The surface this nanobody covers is a patch of helices, strands and loops, much of it nonpolar, on a Streptomyces protein annotated as a microcin J25-processing protein McjB C-terminal domain-containing protein. The sequence used here may be one domain of that protein. No binding experiment backs anything that follows: the structures and outcomes are all predictions.

Target sequence: MAGPAPLLTGARLTFRERCAARAAVAVARVLTALPPHRLCRLLERIRRGARSATAPEALRARHAVVTVSPHCAGDGCLPRSLATALLCRARGHWPQWCTGVRTAPFRTHAWVAVDGRPVGEPSDTAFYHRVLSVP

Starting nanobody: QLQLVESGGGLVQPGGSLRLSCEASGFDIEYIVMYWYRQAPGKQRELVAFITAGGDTNYADSVKGRFTISRDNAKNTVYLQMNSLRPEDTAIYYCVTNNVLSPDARLYWGKGTPVTVSS

This is the structural model for those sequences.
């Protein structure tokens, strides 16, 4: 659990940022219905031409997504990761979009990374073996 | 739609070798992860090895150094080379994949191929 810094994050979302985040979440929910190979191909096309996101850019996008979507704030790691990447793309940048698996117990997870480091994720994300990636 | 068909199992003496194959249809293994699991009689199924879309491999401690997972994308096939087999490797071996995008992490299982290691 992150320490108390809600005034800087929560109070700083503009109306425009909230609307963009909601749109990104809506698109991400539709994309979750795709099988893995089609999702990866689509994301590769969407990312084309984008510059790499910085860690602060990815974190800011992630914060906007979890602020507007209770599902993305909770158990919805896949739509969270997709919406975060899509919001970064709308701003001209792309983080590494990643999924992974751990084996004891078997679980899946999805996140975004910059320079190979997960952004805004708990430290146990390091236990996941990366499976799909759109860098 | 999605089908996984294992082959190559059989009866082998301790110290022997077998090569298992898993041919996939209905999807492209180049974009997903493929696993080998096994289940011995009366035991829970366990992960043996997996290979990622990028070719990175991972092995259970009990099989490291003896088993090698590989793939041939042109044949849409994953292999498990099993060397230095021991009686405790006796199990039904399953080729497995999952929709890593699904929140429930549902696994899709092949029919399995039995391996018996016995003197």

Residues are numbered sequentially along each chain, not by an antibody scheme. Each round mutates the parent sequence, meaning the best design so far, and is judged against it.

Round 1 makes the mutation N99S in CDR3, where the binder's Asn99 only grazes target Pro36. The variant ranks far lower, and the parent sequence stays. The modelled complex has no reliable arrangement, so there are no new contacts to read. So faint a contact does not explain so large a loss. One possibility is that the asparagine amide helps shape CDR3 through hydrogen bonds that the shorter serine cannot make.

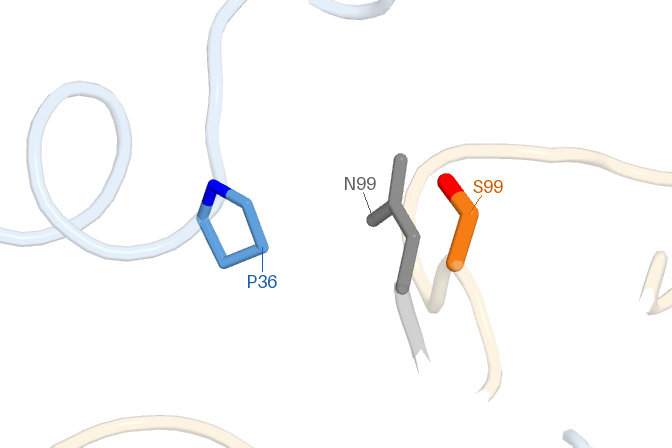
N99S beside target Pro36, with the old side chain in gray, the new one in orange and the target in blue. Here and below, any dashes link polar atoms that lie close in one sampled model; some don't hold up in repeat predictions, and the text doesn't count them.

Round 2 tests Y31P in CDR1, replacing a tyrosine that rests against His37 on a target helix. This variant is expected to be a much weaker binder and is dropped. Its placement on the target becomes uncertain. Proline removes the aromatic ring and also restricts the backbone, and either change could unsettle this part of the loop.

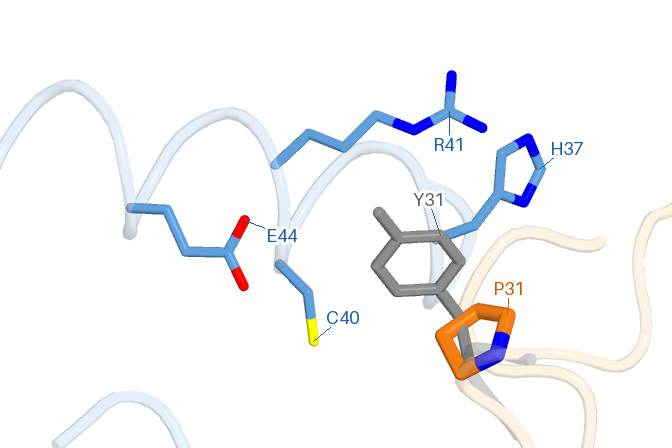
Y31P, overlaid on the parent's pose, with target His37, Cys40, Arg41 and Glu44.

Round 3 moves to CDR2 with A53E. In the parent sequence, Ala53 makes only marginal contact with Val131 on a target strand. By the score, the variant is far inferior, and it is not kept. No dependable binding geometry emerges. A long, charged glutamate may fit poorly where a methyl group sat, although this result cannot separate the effect of length from that of charge.

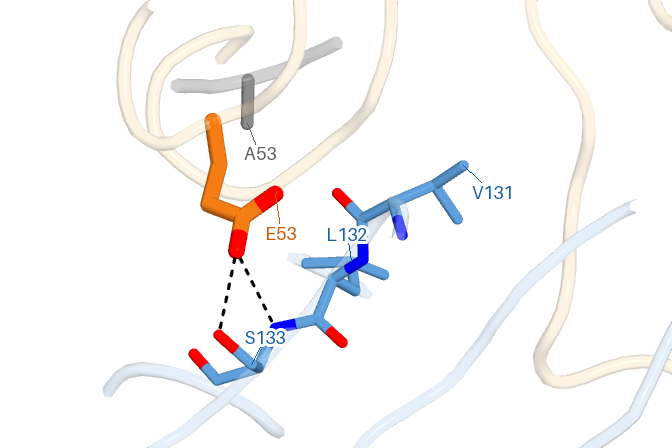
A53E with target Val131, Leu132 and Ser133.

Round 4 introduces L107D in CDR3, where the leucine lies against Phe106 in a target loop. The design ranks far lower, leaving the starting nanobody as the parent sequence. The prediction does not settle on a bound position. Aspartate is short and offers little hydrocarbon surface, so it probably covers the phenyl ring poorly while bringing a negative charge close to it.

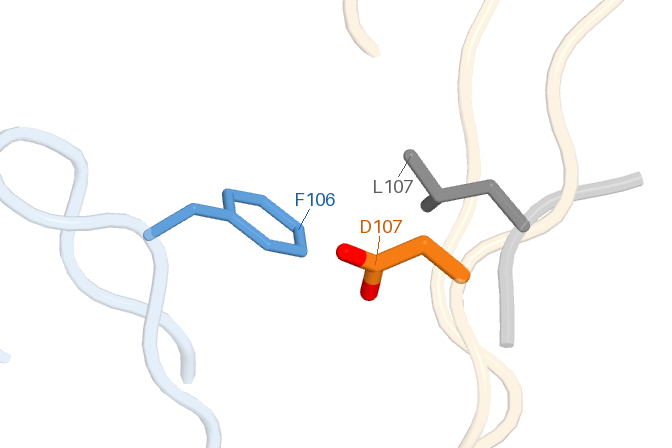
L107D next to target Phe106.

Round 5 tries D28I in CDR1, at an aspartate with no consistent contact on the target. The variant is expected to be a stronger binder and becomes the parent sequence. Ile28 now leans on target His37. Elsewhere in the loop, binder Tyr31 gains contact with target Cys40 and Leu132, and binder Val33 with target Val101. A likely reading is that a branched nonpolar side chain extends the interface and helps CDR1 as a whole sit closer.

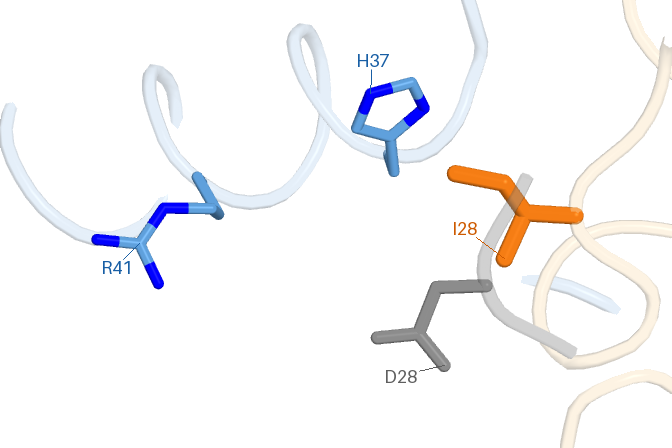
D28I with target His37 and Arg41.

Round 6 makes V100A in CDR3. The binder's valine sits among the target strand residues Val101, Thr108, Val131 and Leu132. The mutation ranks lower and is set aside. Of those partners, Ala100 reaches only Val131, and binder Val33 also loses its contact with target Val101. Removing two methyl groups appears to leave a largely nonpolar hollow underfilled.

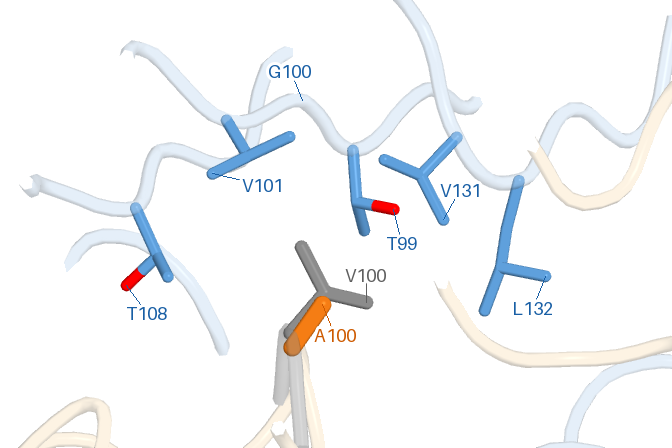
V100A among target Thr99, Gly100, Val101, Thr108, Val131 and Leu132.

Round 7 tests S102D, at a CDR3 serine that forms a backbone hydrogen bond with target Thr108. The result is superior by the score, so S102D joins D28I in the parent sequence. Asp102 keeps the same bond, and binder Asn99 now rests more fully on target Pro36. The carboxylate has no evident partner on the target, so the contacts explain little of the gain. An effect on loop shape or on longer-range electrostatics is possible.

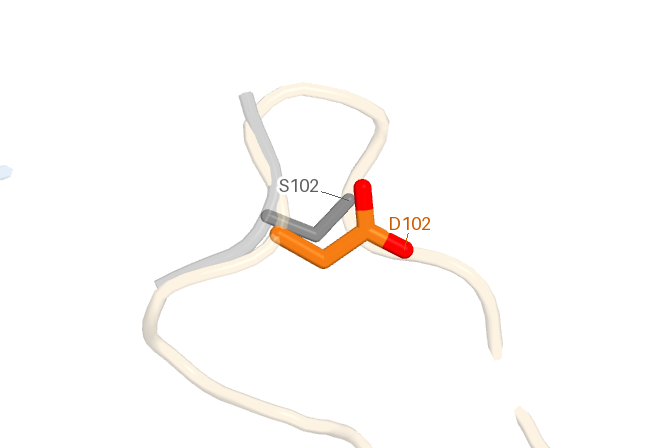
S102D in the binder, with no target residue near enough to be drawn.

Round 8 returns to CDR1 with V33W, where the valine touches target Val131. A much weaker binder is predicted, and the parent sequence is unchanged. The variant cannot be placed on the target with any confidence. The indole is probably too bulky for the space between CDR1 and the target strand.

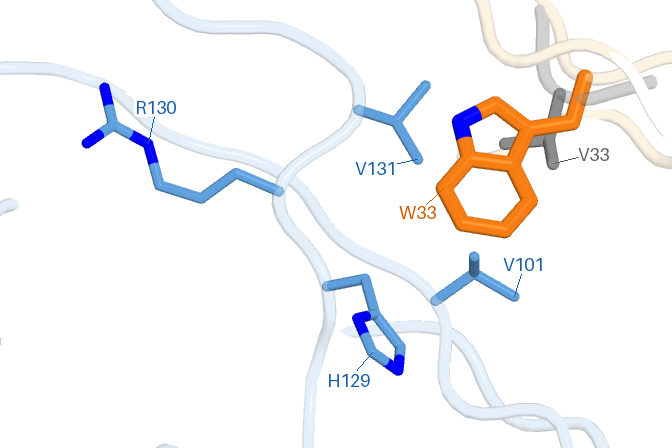
V33W with target Val101, His129, Arg130 and Val131.

Round 9 tries V33P, replacing the same valine beside target Val131. This design ranks higher, and the mutation is carried forward. Pro33 still touches Val131, while binder Val100 loses contact with target Gly100 and Thr108, so added packing does not account for the gain. Proline is compact and nonpolar like valine, and it may hold CDR1 in a suitable shape. The contrast with Y31P shows how strongly its effect depends on position, even within one loop.

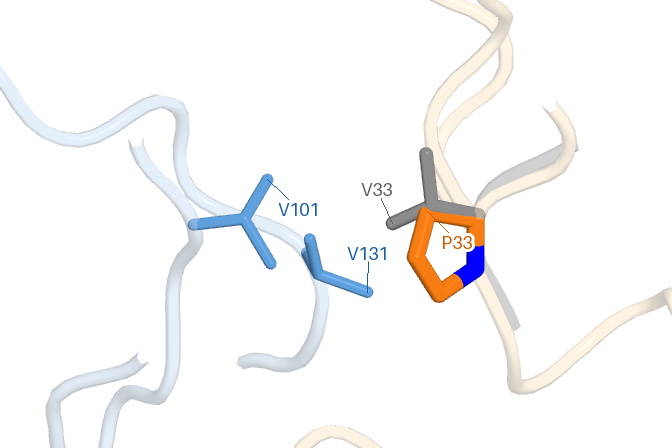
V33P with target Val101 and Val131.

Round 10 introduces L101E in CDR3. The binder's leucine nestles among target Pro36, Leu39, Leu78 and Trp97. The variant is far inferior by the score and is discarded. It has no well-defined position in the modelled complex. These target side chains form a hydrophobic pocket, where a carboxylate would probably have to shed its water with no opposite charge to compensate.

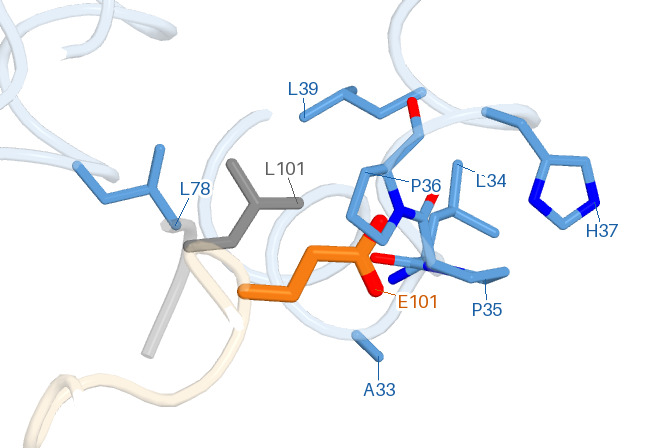
L101E, overlaid on the parent's pose, with target residues including Leu34, Pro35, Pro36, Leu39 and Leu78.

Round 11 makes Y31W. In the current parent sequence, Tyr31 contacts target Pro36, His37, Cys40 and Leu132. The variant is expected to be a weaker binder, so the tyrosine stays. Trp31 holds on to His37 and Cys40 but loses Pro36 and Leu132. Other contacts shift too: binder Val100 regains target Gly100 and Thr108, while binder Phe50 loses target Thr103 and binder Leu101 loses target Trp97. The pattern suggests that the larger ring nudges the whole nanobody into a less favorable fit.

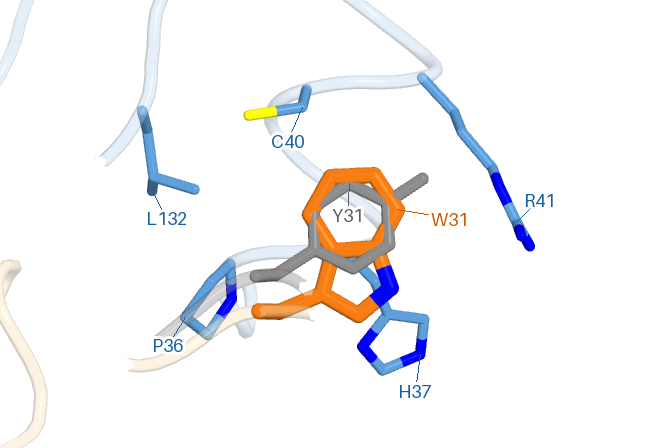
Y31W with target Pro36, His37, Cys40, Arg41 and Leu132.

Round 12 tests V100Y, at a valine that now touches target Thr99, Val131 and Leu132. The design ranks far lower and is not retained. No trustworthy bound arrangement is found. Taken with V100A, this suggests a site with narrow size limits, which alanine underfills and tyrosine overcrowds.

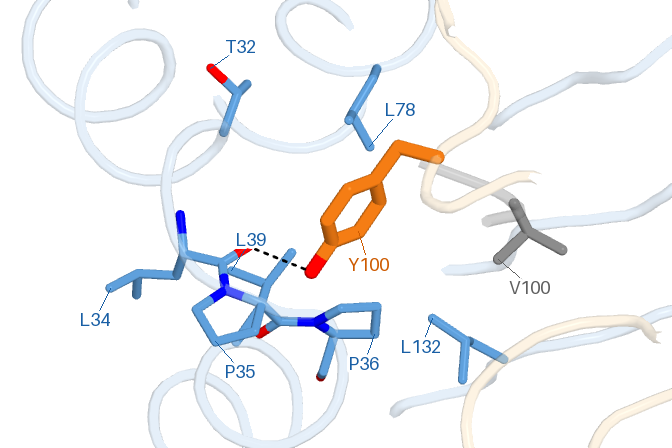
V100Y with target residues including Leu34, Pro36, Leu39, Leu78 and Leu132.

Round 13 combines Y35L + V100H + L101M. In the parent sequence, Tyr35 of CDR1 lies against target Phe106. Binder Val100 touches target Thr99, Val131 and Leu132, and binder Leu101 occupies the pocket of target Pro36, Leu39, Leu78 and Trp97. The combination is predicted to bind much more weakly, and none of it is kept. Its docking is too uncertain to assign contacts. A larger, more polar histidine at position 100 is a plausible cause, given V100Y. However, the lost ring at 35 and the more flexible methionine at 101 could also contribute, and the effects cannot be separated.

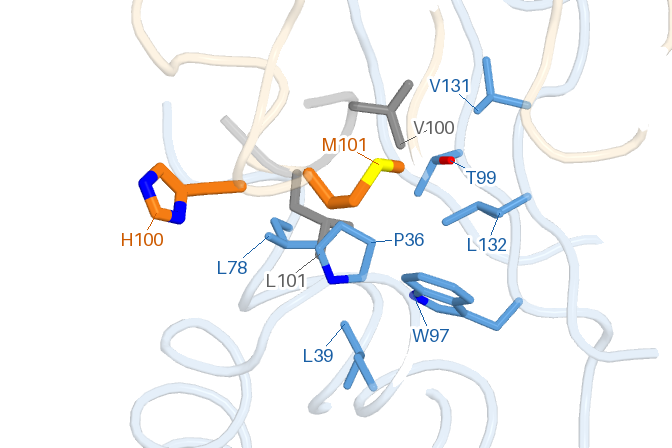
L101M and V100H with target Pro36, Leu39, Leu78, Trp97, Thr99, Val131 and Leu132.

Round 14 combines Y31F + A53D + L107R, one mutation in each CDR. Beforehand, binder Tyr31 contacts target Pro36, His37, Cys40 and Leu132, binder Ala53 rests on target Val131, and binder Leu107 on target Phe106. The variant is superior by the score, and all three mutations enter the parent sequence. Phe31 keeps the tyrosine's partners, which suggests that the hydroxyl is dispensable. Asp53 stays against Val131 and adds a hydrogen bond to the backbone of target Leu132. Arg107 still lies on Phe106.

The new hydrogen bond may help, but no single mutation can be credited. Aspartate at 53 may place its carboxylate where the longer glutamate of round 3 could not, although that round used a different parent sequence. At 107, arginine has a hydrocarbon stem that can cover a ring much as leucine does, which may be why it is accommodated where aspartate is not.

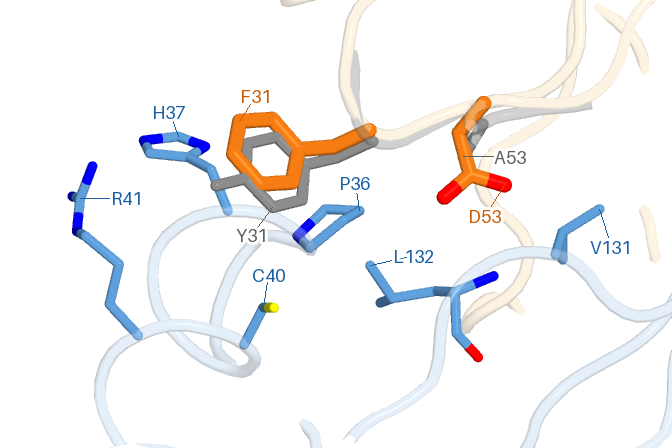
Y31F and A53D with target Pro36, His37, Cys40, Arg41, Val131 and Leu132.

Round 15 tries N99I, at the CDR3 asparagine that now sits against target Pro36. The variant ranks far lower, and the asparagine is kept. The prediction gives no convincing placement for the nanobody. Since both a small polar residue and a branched nonpolar one fare badly here, the amide itself may matter, perhaps by supporting the turn that presents binder Val100 and Leu101. The target contacts alone do not establish this.

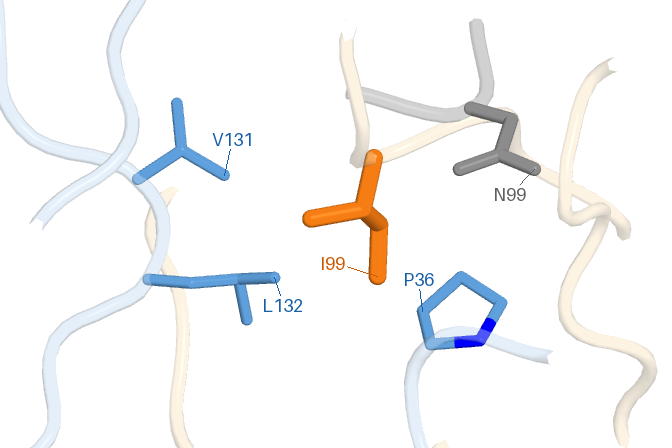
N99I with target Pro36, Val131 and Leu132.

The best design overall is the one from round 14, which carries D28I + Y31F + V33P + A53D + S102D + L107R. It ranks far higher than the starting nanobody, and its interface is predicted with confidence.

Final sequence: QLQLVESGGGLVQPGGSLRLSCEASGFIIEFIPMYWYRQAPGKQRELVAFITDGGDTNYADSVKGRFTISRDNAKNTVYLQMNSLRPEDTAIYYCVTNNVLDPDARRYWGKGTPVTVSS

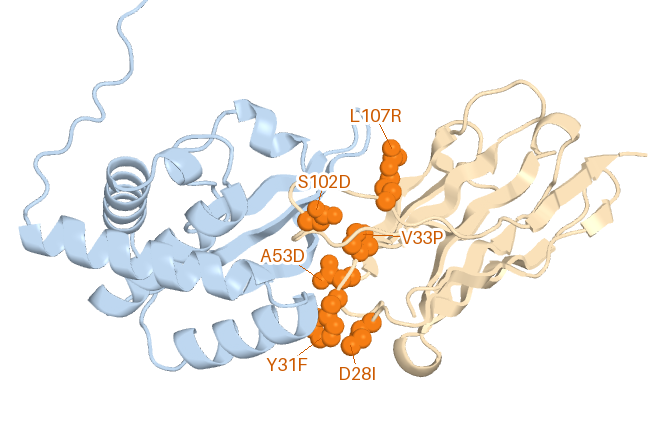
The whole final complex, with the target in pale blue, the binder in pale orange and the side chains that differ from the start as orange spheres.

Against this target, the predictions favor a closely fitted nonpolar center supplied by CDR3. Binder Leu101 fills the pocket of target Pro36, Leu39, Leu78 and Trp97, and a valine-sized side chain at 100 meets target Val131 and Leu132. On either side of that pair, the preferred residues are asparagine at 99 and aspartate at 102, the latter with a backbone hydrogen bond to target Thr108. In CDR1, the predictions favor isoleucine at 28 against target His37, a phenylalanine or tyrosine ring at 31 along the same helix, and a compact residue at 33 against target Val131, with proline ranking above valine.

Around that center, binder Tyr35, Asn98, Ala105 and Arg107 gather on target Phe106, and position 107 appears to need a substantial hydrocarbon portion, as in leucine or arginine. Binder Asp53 reaches the backbone of target Leu132, though it is supported only as part of a set with Phe31 and Arg107. Binder Leu47 and Phe50 cover target Thr103, and Phe50 also meets His129, but neither binder position is tested.

The changes to avoid, by these predictions, are glutamate at 53 or 101, aspartate at 107, proline at 31, tryptophan at 31 or 33, serine or isoleucine at 99, and a side chain at 100 that is much smaller or larger than valine.